Designing a minibinder for the flagellar secretion chaperone FliS

The target is FliS from Entomospira: MIQNGGYSAYKNTKVMTASQAKLIVMLYAEVIRQINIALELMKKEDIVTQYAAINNALNKALDIVGELTASLDFEKGGDIARNLFSVYSYFTREINEANLTKKPQQLPEVLSLLMSLSEAWKAIDANKPDPSRSLNIAG

The starting binder, 66 residues long, is: MLSKKEIYRRVLEIGKYIFKNARDGDDSSDSKEAFLENIKTVAEETNDPELYELFYEFLDFVEDDD

Every structure and binding effect described here is a computer prediction, not an experimental measurement.

Q: With the starting binder as the reference, what does L2K/I18V/F35G do?

A: It brings a large predicted loss, with no reliable model of the complex. In the reference, binder Ile18 rests against the target's Ala120, Trp121, Ile124 and Leu135, Phe35 lies on Ser116, and Leu2 only grazes the target. Valine shortens a nonpolar contact, while glycine removes a ring and tends to destabilize helices. Either could be responsible.

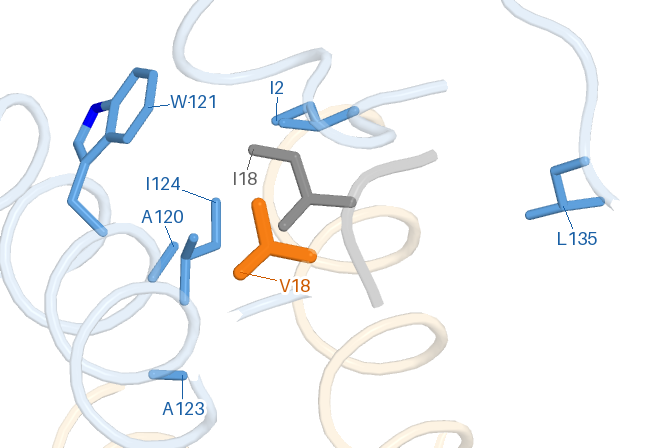
I18V is shown near target Ala120, Trp121 and Ile124, with the old side chain gray, the new one orange and target residues blue. Here and below, any dashes link polar atoms that lie close in one sampled model; the text goes by what most predictions agree on, which may be fewer bonds.

Q: How does K4Y/G25I/S28E compare with the starting binder?

A: Predicted binding is essentially unchanged, so the reference stays. In the binder's first helix, Lys4 gives up a hydrogen bond to target Gln106, and its tyrosine replacement lies against Tyr90, Glu109 and Leu113. Loop residue Ile25 reaches target Lys128, while Glu28 makes no lasting contact. New contacts alone do not guarantee an improvement.

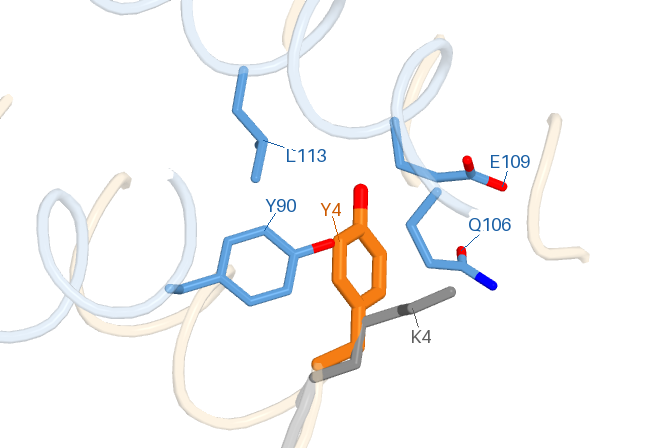
K4Y is shown with target Tyr90, Gln106, Glu109 and Leu113.

Q: What happens with E13D/I18K/V42I?

A: The result is a predicted loss, and the binder's placement becomes uncertain. Lysine puts a charge where Ile18 met the nonpolar patch around target Trp121, a plausible cost. However, Val42, which sat against target Ser112 and Leu113, also grows, and Glu13, at the edge of the interface, shortens, so the cause is not isolated.

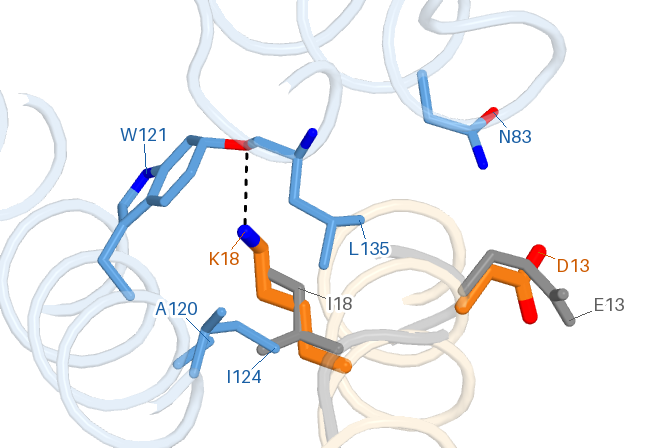
I18K and E13D are shown with target Asn83, Ala120, Trp121 and Ile124.

Q: What follows from I7F/I14V/Y17L, all in the first helix?

A: A large loss is predicted, without a dependable bound structure. Binder Ile7 had fitted against target Ser86, Val87 and Tyr90, and Ile14 against Asn83, Leu84 and Leu117. Tyr17 touched Ile80 and Leu135 and hydrogen-bonded to the backbone of Asn136. Enlarging one isoleucine while shrinking the other may spoil the fit of this helical face.

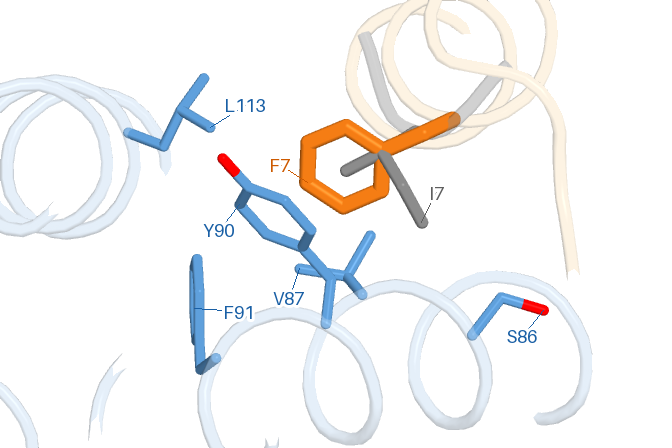
I7F is shown with target Ser86, Val87 and Tyr90.

Q: How does E13D/Y17K/F19L fare?

A: It gives a predicted loss, and the complex cannot be modelled with confidence. Besides shortening Glu13 and exchanging Tyr17 for a positive charge, it removes the Phe19 ring that covered target Ala120 and Ala123. Small alanines leave room for a broad side chain, which leucine may fill less well.

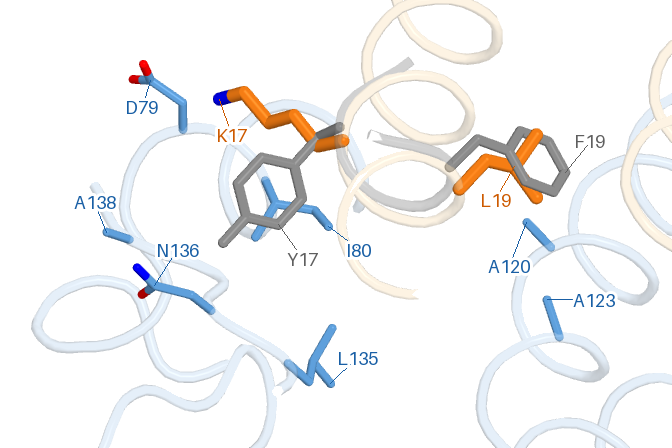
Y17K and F19L are shown with target Ile80, Ala120, Ala123 and Leu135.

Q: What is the effect of Y17E/N21A/R23P?

A: This is a predicted gain, and the design becomes the reference. Glu17 loses the tyrosine's contacts with target Leu135 and Asn136 and only brushes Ile80, while Ala21 has less contact with Leu135 than the asparagine had. In the binder's loop, Pro23 meets target Ile124, where arginine had no stable partner. Ala22 also settles on target Ala123, and Phe35 on Ala120. Proline may steady the loop, though the replacements share the credit. Tyr17's contacts are evidently dispensable in this combination.

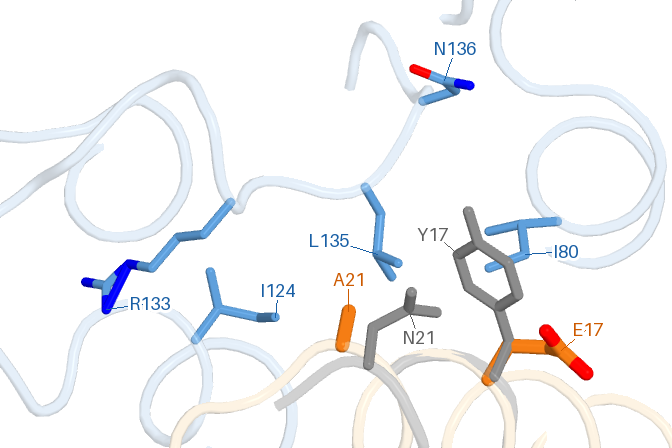
Y17E and N21A are shown with target Ile80, Leu135 and Asn136.

Q: Starting from this reference, what does R10F/D27W/A34M do?

A: The prediction is a large loss. Binder Arg10 hydrogen-bonded to target Asn83 and Ser86; phenylalanine touches both, but cannot make those bonds, probably leaving polar groups poorly satisfied. In the second helix, Trp27 loses the aspartate's contact with target Ala126, and Met34 stays against Glu119 as the alanine did.

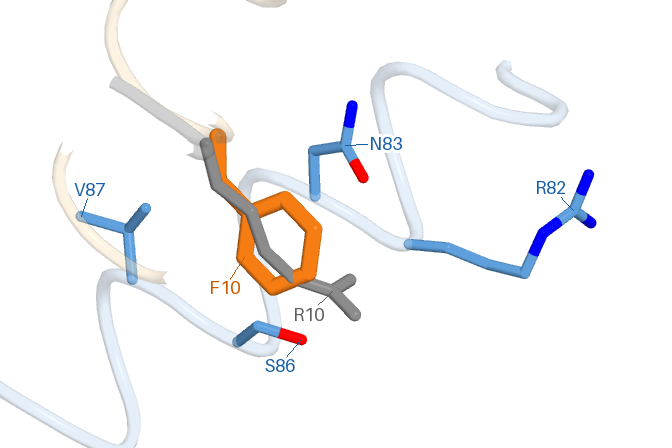
R10F is shown with target Asn83 and Ser86.

Q: Where does I7Y/A22Y lead?

A: It leads to a large predicted loss. Binder Tyr7 hydrogen-bonds to target Arg93 but leaves Val87, which the isoleucine touched. Tyr22 moves from target Ala123 to Ile124 and bonds to the backbone of Met16. Elsewhere, binder Val42 loses Leu113, and the backbone of Ile39 loses its bond to Ser116. The bulky rings may displace the helices, costing more than the new bonds return.

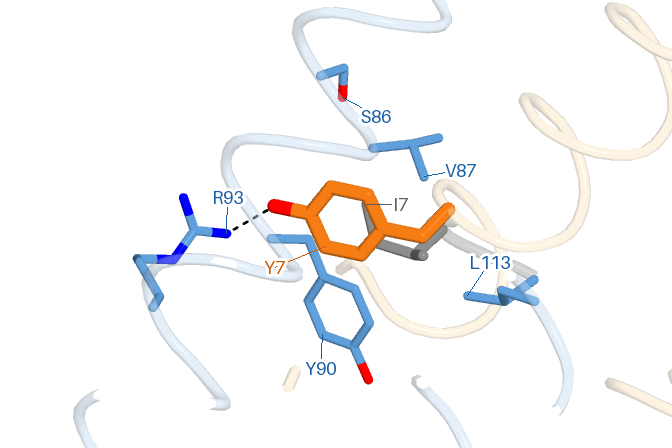
I7Y is shown with target Ser86, Val87, Tyr90 and Arg93.

Q: What comes of M1K/E45D?

A: There is no appreciable predicted change, and neither replacement is kept. Lys1 lies against target Arg93, which the methionine only skimmed, and Asp45 loses the glutamate's faint contact with Pro108. Both positions sit at the rim, where these substitutions seem to matter little.

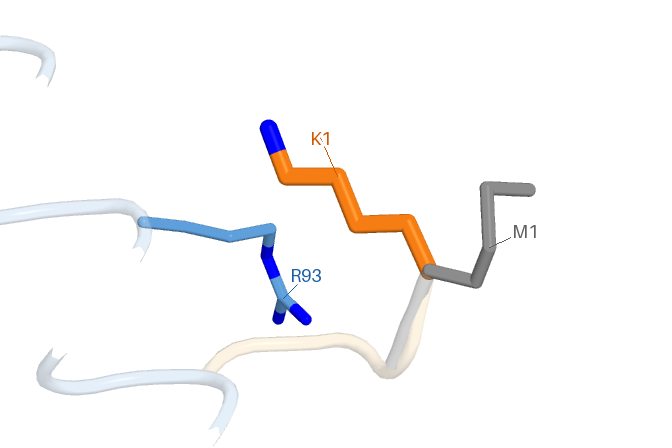
M1K is shown with target Arg93.

Q: How does the binder respond to R10L/I18W/A34Y?

A: With a large predicted loss and no trustworthy binding arrangement. Leucine cannot supply Arg10's hydrogen bonds to target Asn83 and Ser86. Tryptophan adds much bulk where Ile18 fitted against Ala120, Trp121 and Ile124, and tyrosine does likewise where Ala34 faced Glu119. Crowding and lost polar bonds are both plausible causes.

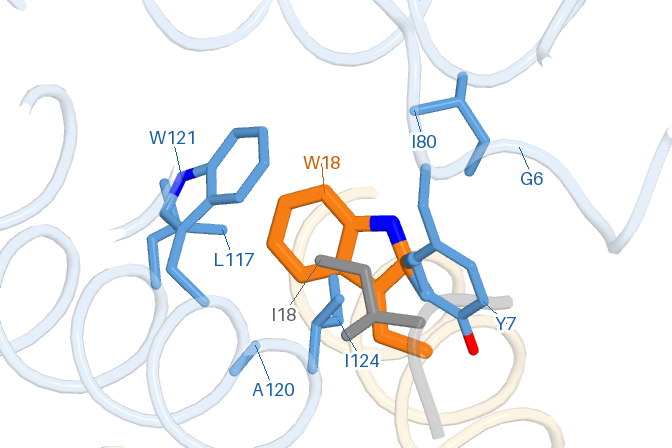
I18W is shown with target Ala120, Trp121 and Ile124.

Q: What does I14V/E17M/S28L change?

A: It produces a predicted loss. Binder Val14 retains the isoleucine's partners and adds target Ile80, Met17 lies against Asp79 and Ile80, and Leu28 remains peripheral. However, binder Ile7 loses target Val87. The contacts give no clear explanation, although the shorter valine may fill the space beside Leu84 and Leu117 less snugly.

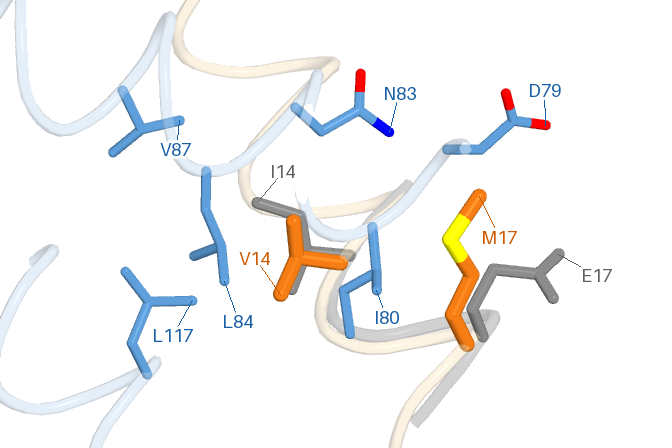
I14V and E17M are shown with target Asp79, Ile80, Leu84 and Leu117.

Q: What is the outcome of Y8F/A22L/S31H?

A: A gain is predicted, and all three replacements enter the reference. Binder Leu22 extends the alanine's contact with target Ala123 to include Ile124, a good nonpolar match. His31 keeps the serine's contacts with Lys122 and Ala123 and adds a hydrogen bond to the carboxylate of Glu119. Position 8 has no persistent target contact before or after. The leucine and histidine are the likelier contributors, though neither is tested alone.

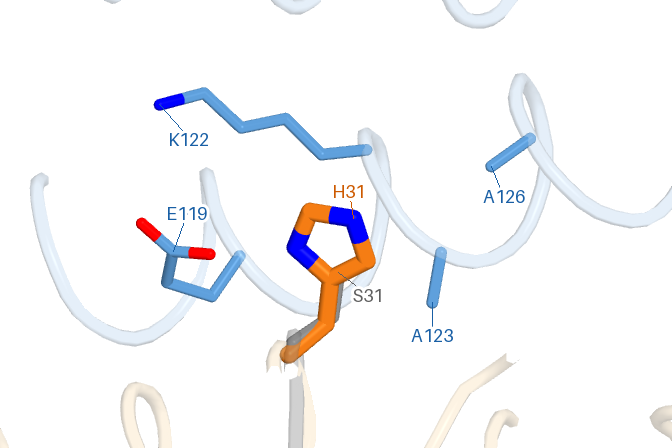
S31H is shown with target Glu119, Lys122 and Ala123.

Q: Against that design, how does F19Y/L22R/I39V perform?

A: The model predicts a large loss. Charged Arg22 largely withdraws from target Ala123 and Ile124, which leucine covered. Tyr19 stays on Ala120 and Ala123 but brings a hydroxyl to this nonpolar surface. Val39 gains a backbone bond to target Ser116 as binder Phe35 loses one. Added polarity on the nonpolar patch is a reasonable suspect.

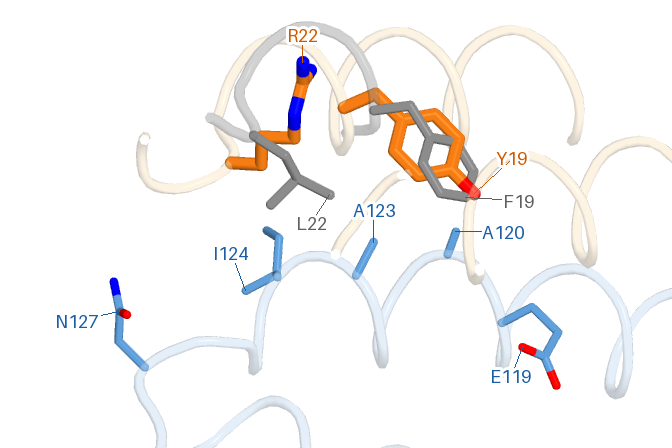
L22R and F19Y are shown with target Ala120, Ala123 and Ile124.

Q: What does K4H/S28I/I39Y yield?

A: The outcome is a predicted loss. Binder His4 touches target Tyr90 and Gln106 but lacks the lysine's hydrogen bond, and Ile28 moves onto Ala123. Tyr39, like the isoleucine, hardly reaches Ser116. Losing the Gln106 bond cost nothing overall in round 2, so the large ring at position 39 may be disturbing the binder itself; the contacts leave this open.

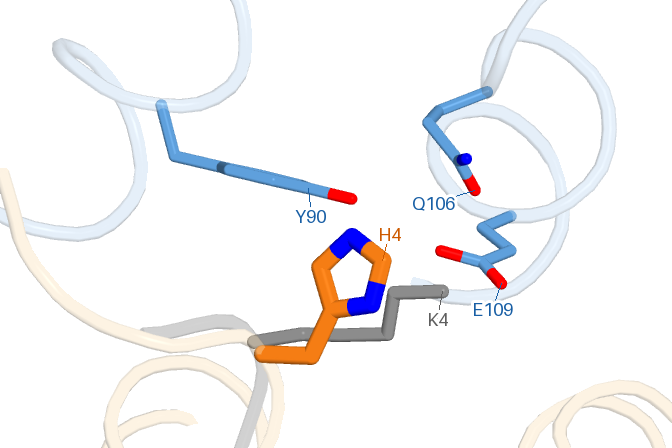
K4H is shown with target Tyr90, Gln106 and Glu109.

Q: What happens to the design with N38L/E45N?

A: It suffers a predicted loss. Binder Leu38 still lies against target Met115 and Ser116, but cannot copy the asparagine's hydrogen bond to the Met115 backbone. Glu45, which in this reference touches Pro108 and bonds to Ser112, gives way to an asparagine with no lasting contact. The lost bonds seem to outweigh any relief from repulsion between Glu45 and target Glu109.

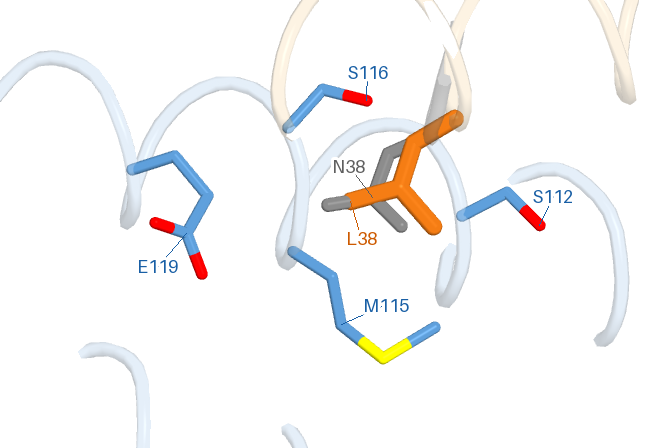
N38L is shown with target Ser112, Met115 and Ser116.

Q: How does S28V/I39A compare?

A: It gives a predicted gain, and both replacements are kept. Binder Val28 only grazes target Ala123, and Ala39 only grazes Ser116, much like their predecessors. Binder Glu17 no longer sits close to the similarly charged target Asp79. Helix-friendly alanine might let the binder settle differently, but the direct contacts do not explain the gain.

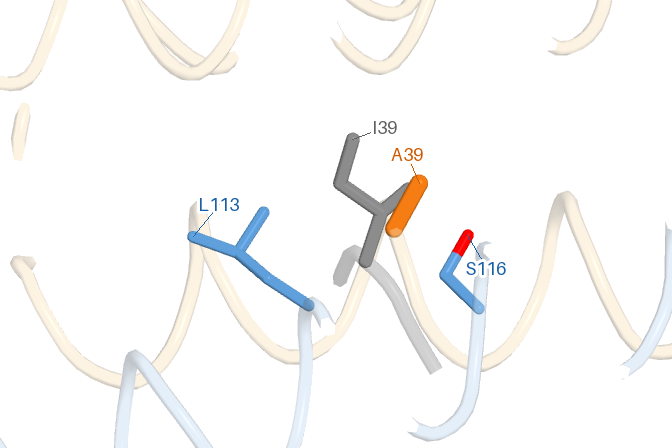
I39A is shown with target Leu113 and Ser116.

The best design carries Y8F/Y17E/N21A/A22L/R23P/S28V/S31H/I39A, with a large predicted gain over the start and a confidently modelled interface. Its sequence is: MLSKKEIFRRVLEIGKEIFKALPDGDDVSDHKEAFLENAKTVAEETNDPELYELFYEFLDFVEDDD

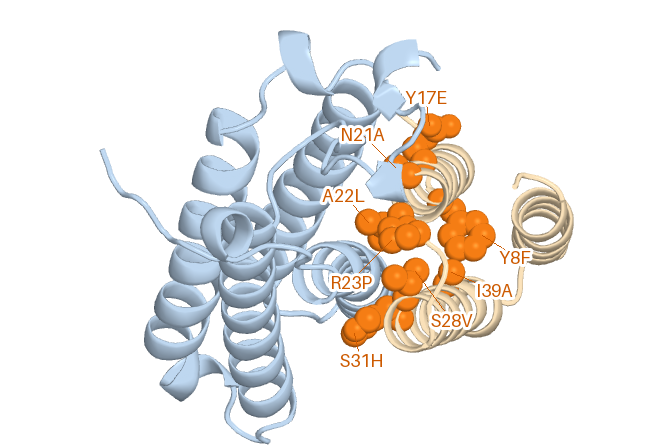
The final complex is shown with the target pale blue, the binder pale orange and the side chains that differ from the start as orange spheres.

The predictions favor a binder whose first helix lays medium-sized nonpolar side chains along FliS: Ile7 and Val11 by target Val87, Ile14 by Leu84 and Leu117, and Ile18 by Ala120, Trp121 and Ile124. Binder Phe19 and Leu22 extend this cover over Ala123, and Phe35 and Val42 in the second helix rest on Ser116 and Leu113, respectively. Around that core, the models favor hydrogen-bonding side chains: Arg10 for target Ser86, His31 for Glu119, Asn38 for the Met115 backbone and, less certainly, Glu45 for Ser112. Small alanines suit binder positions 34 and 39, while positions 1 and 17 appear more tolerant.

The changes to avoid, judging by the predictions, are aromatic rings at binder position 7, resizing Ile14 or Ile18, charges at positions 18 and 22, and nonpolar replacements for Arg10 or Asn38. Because every round combines replacements, each of these preferences remains an inference.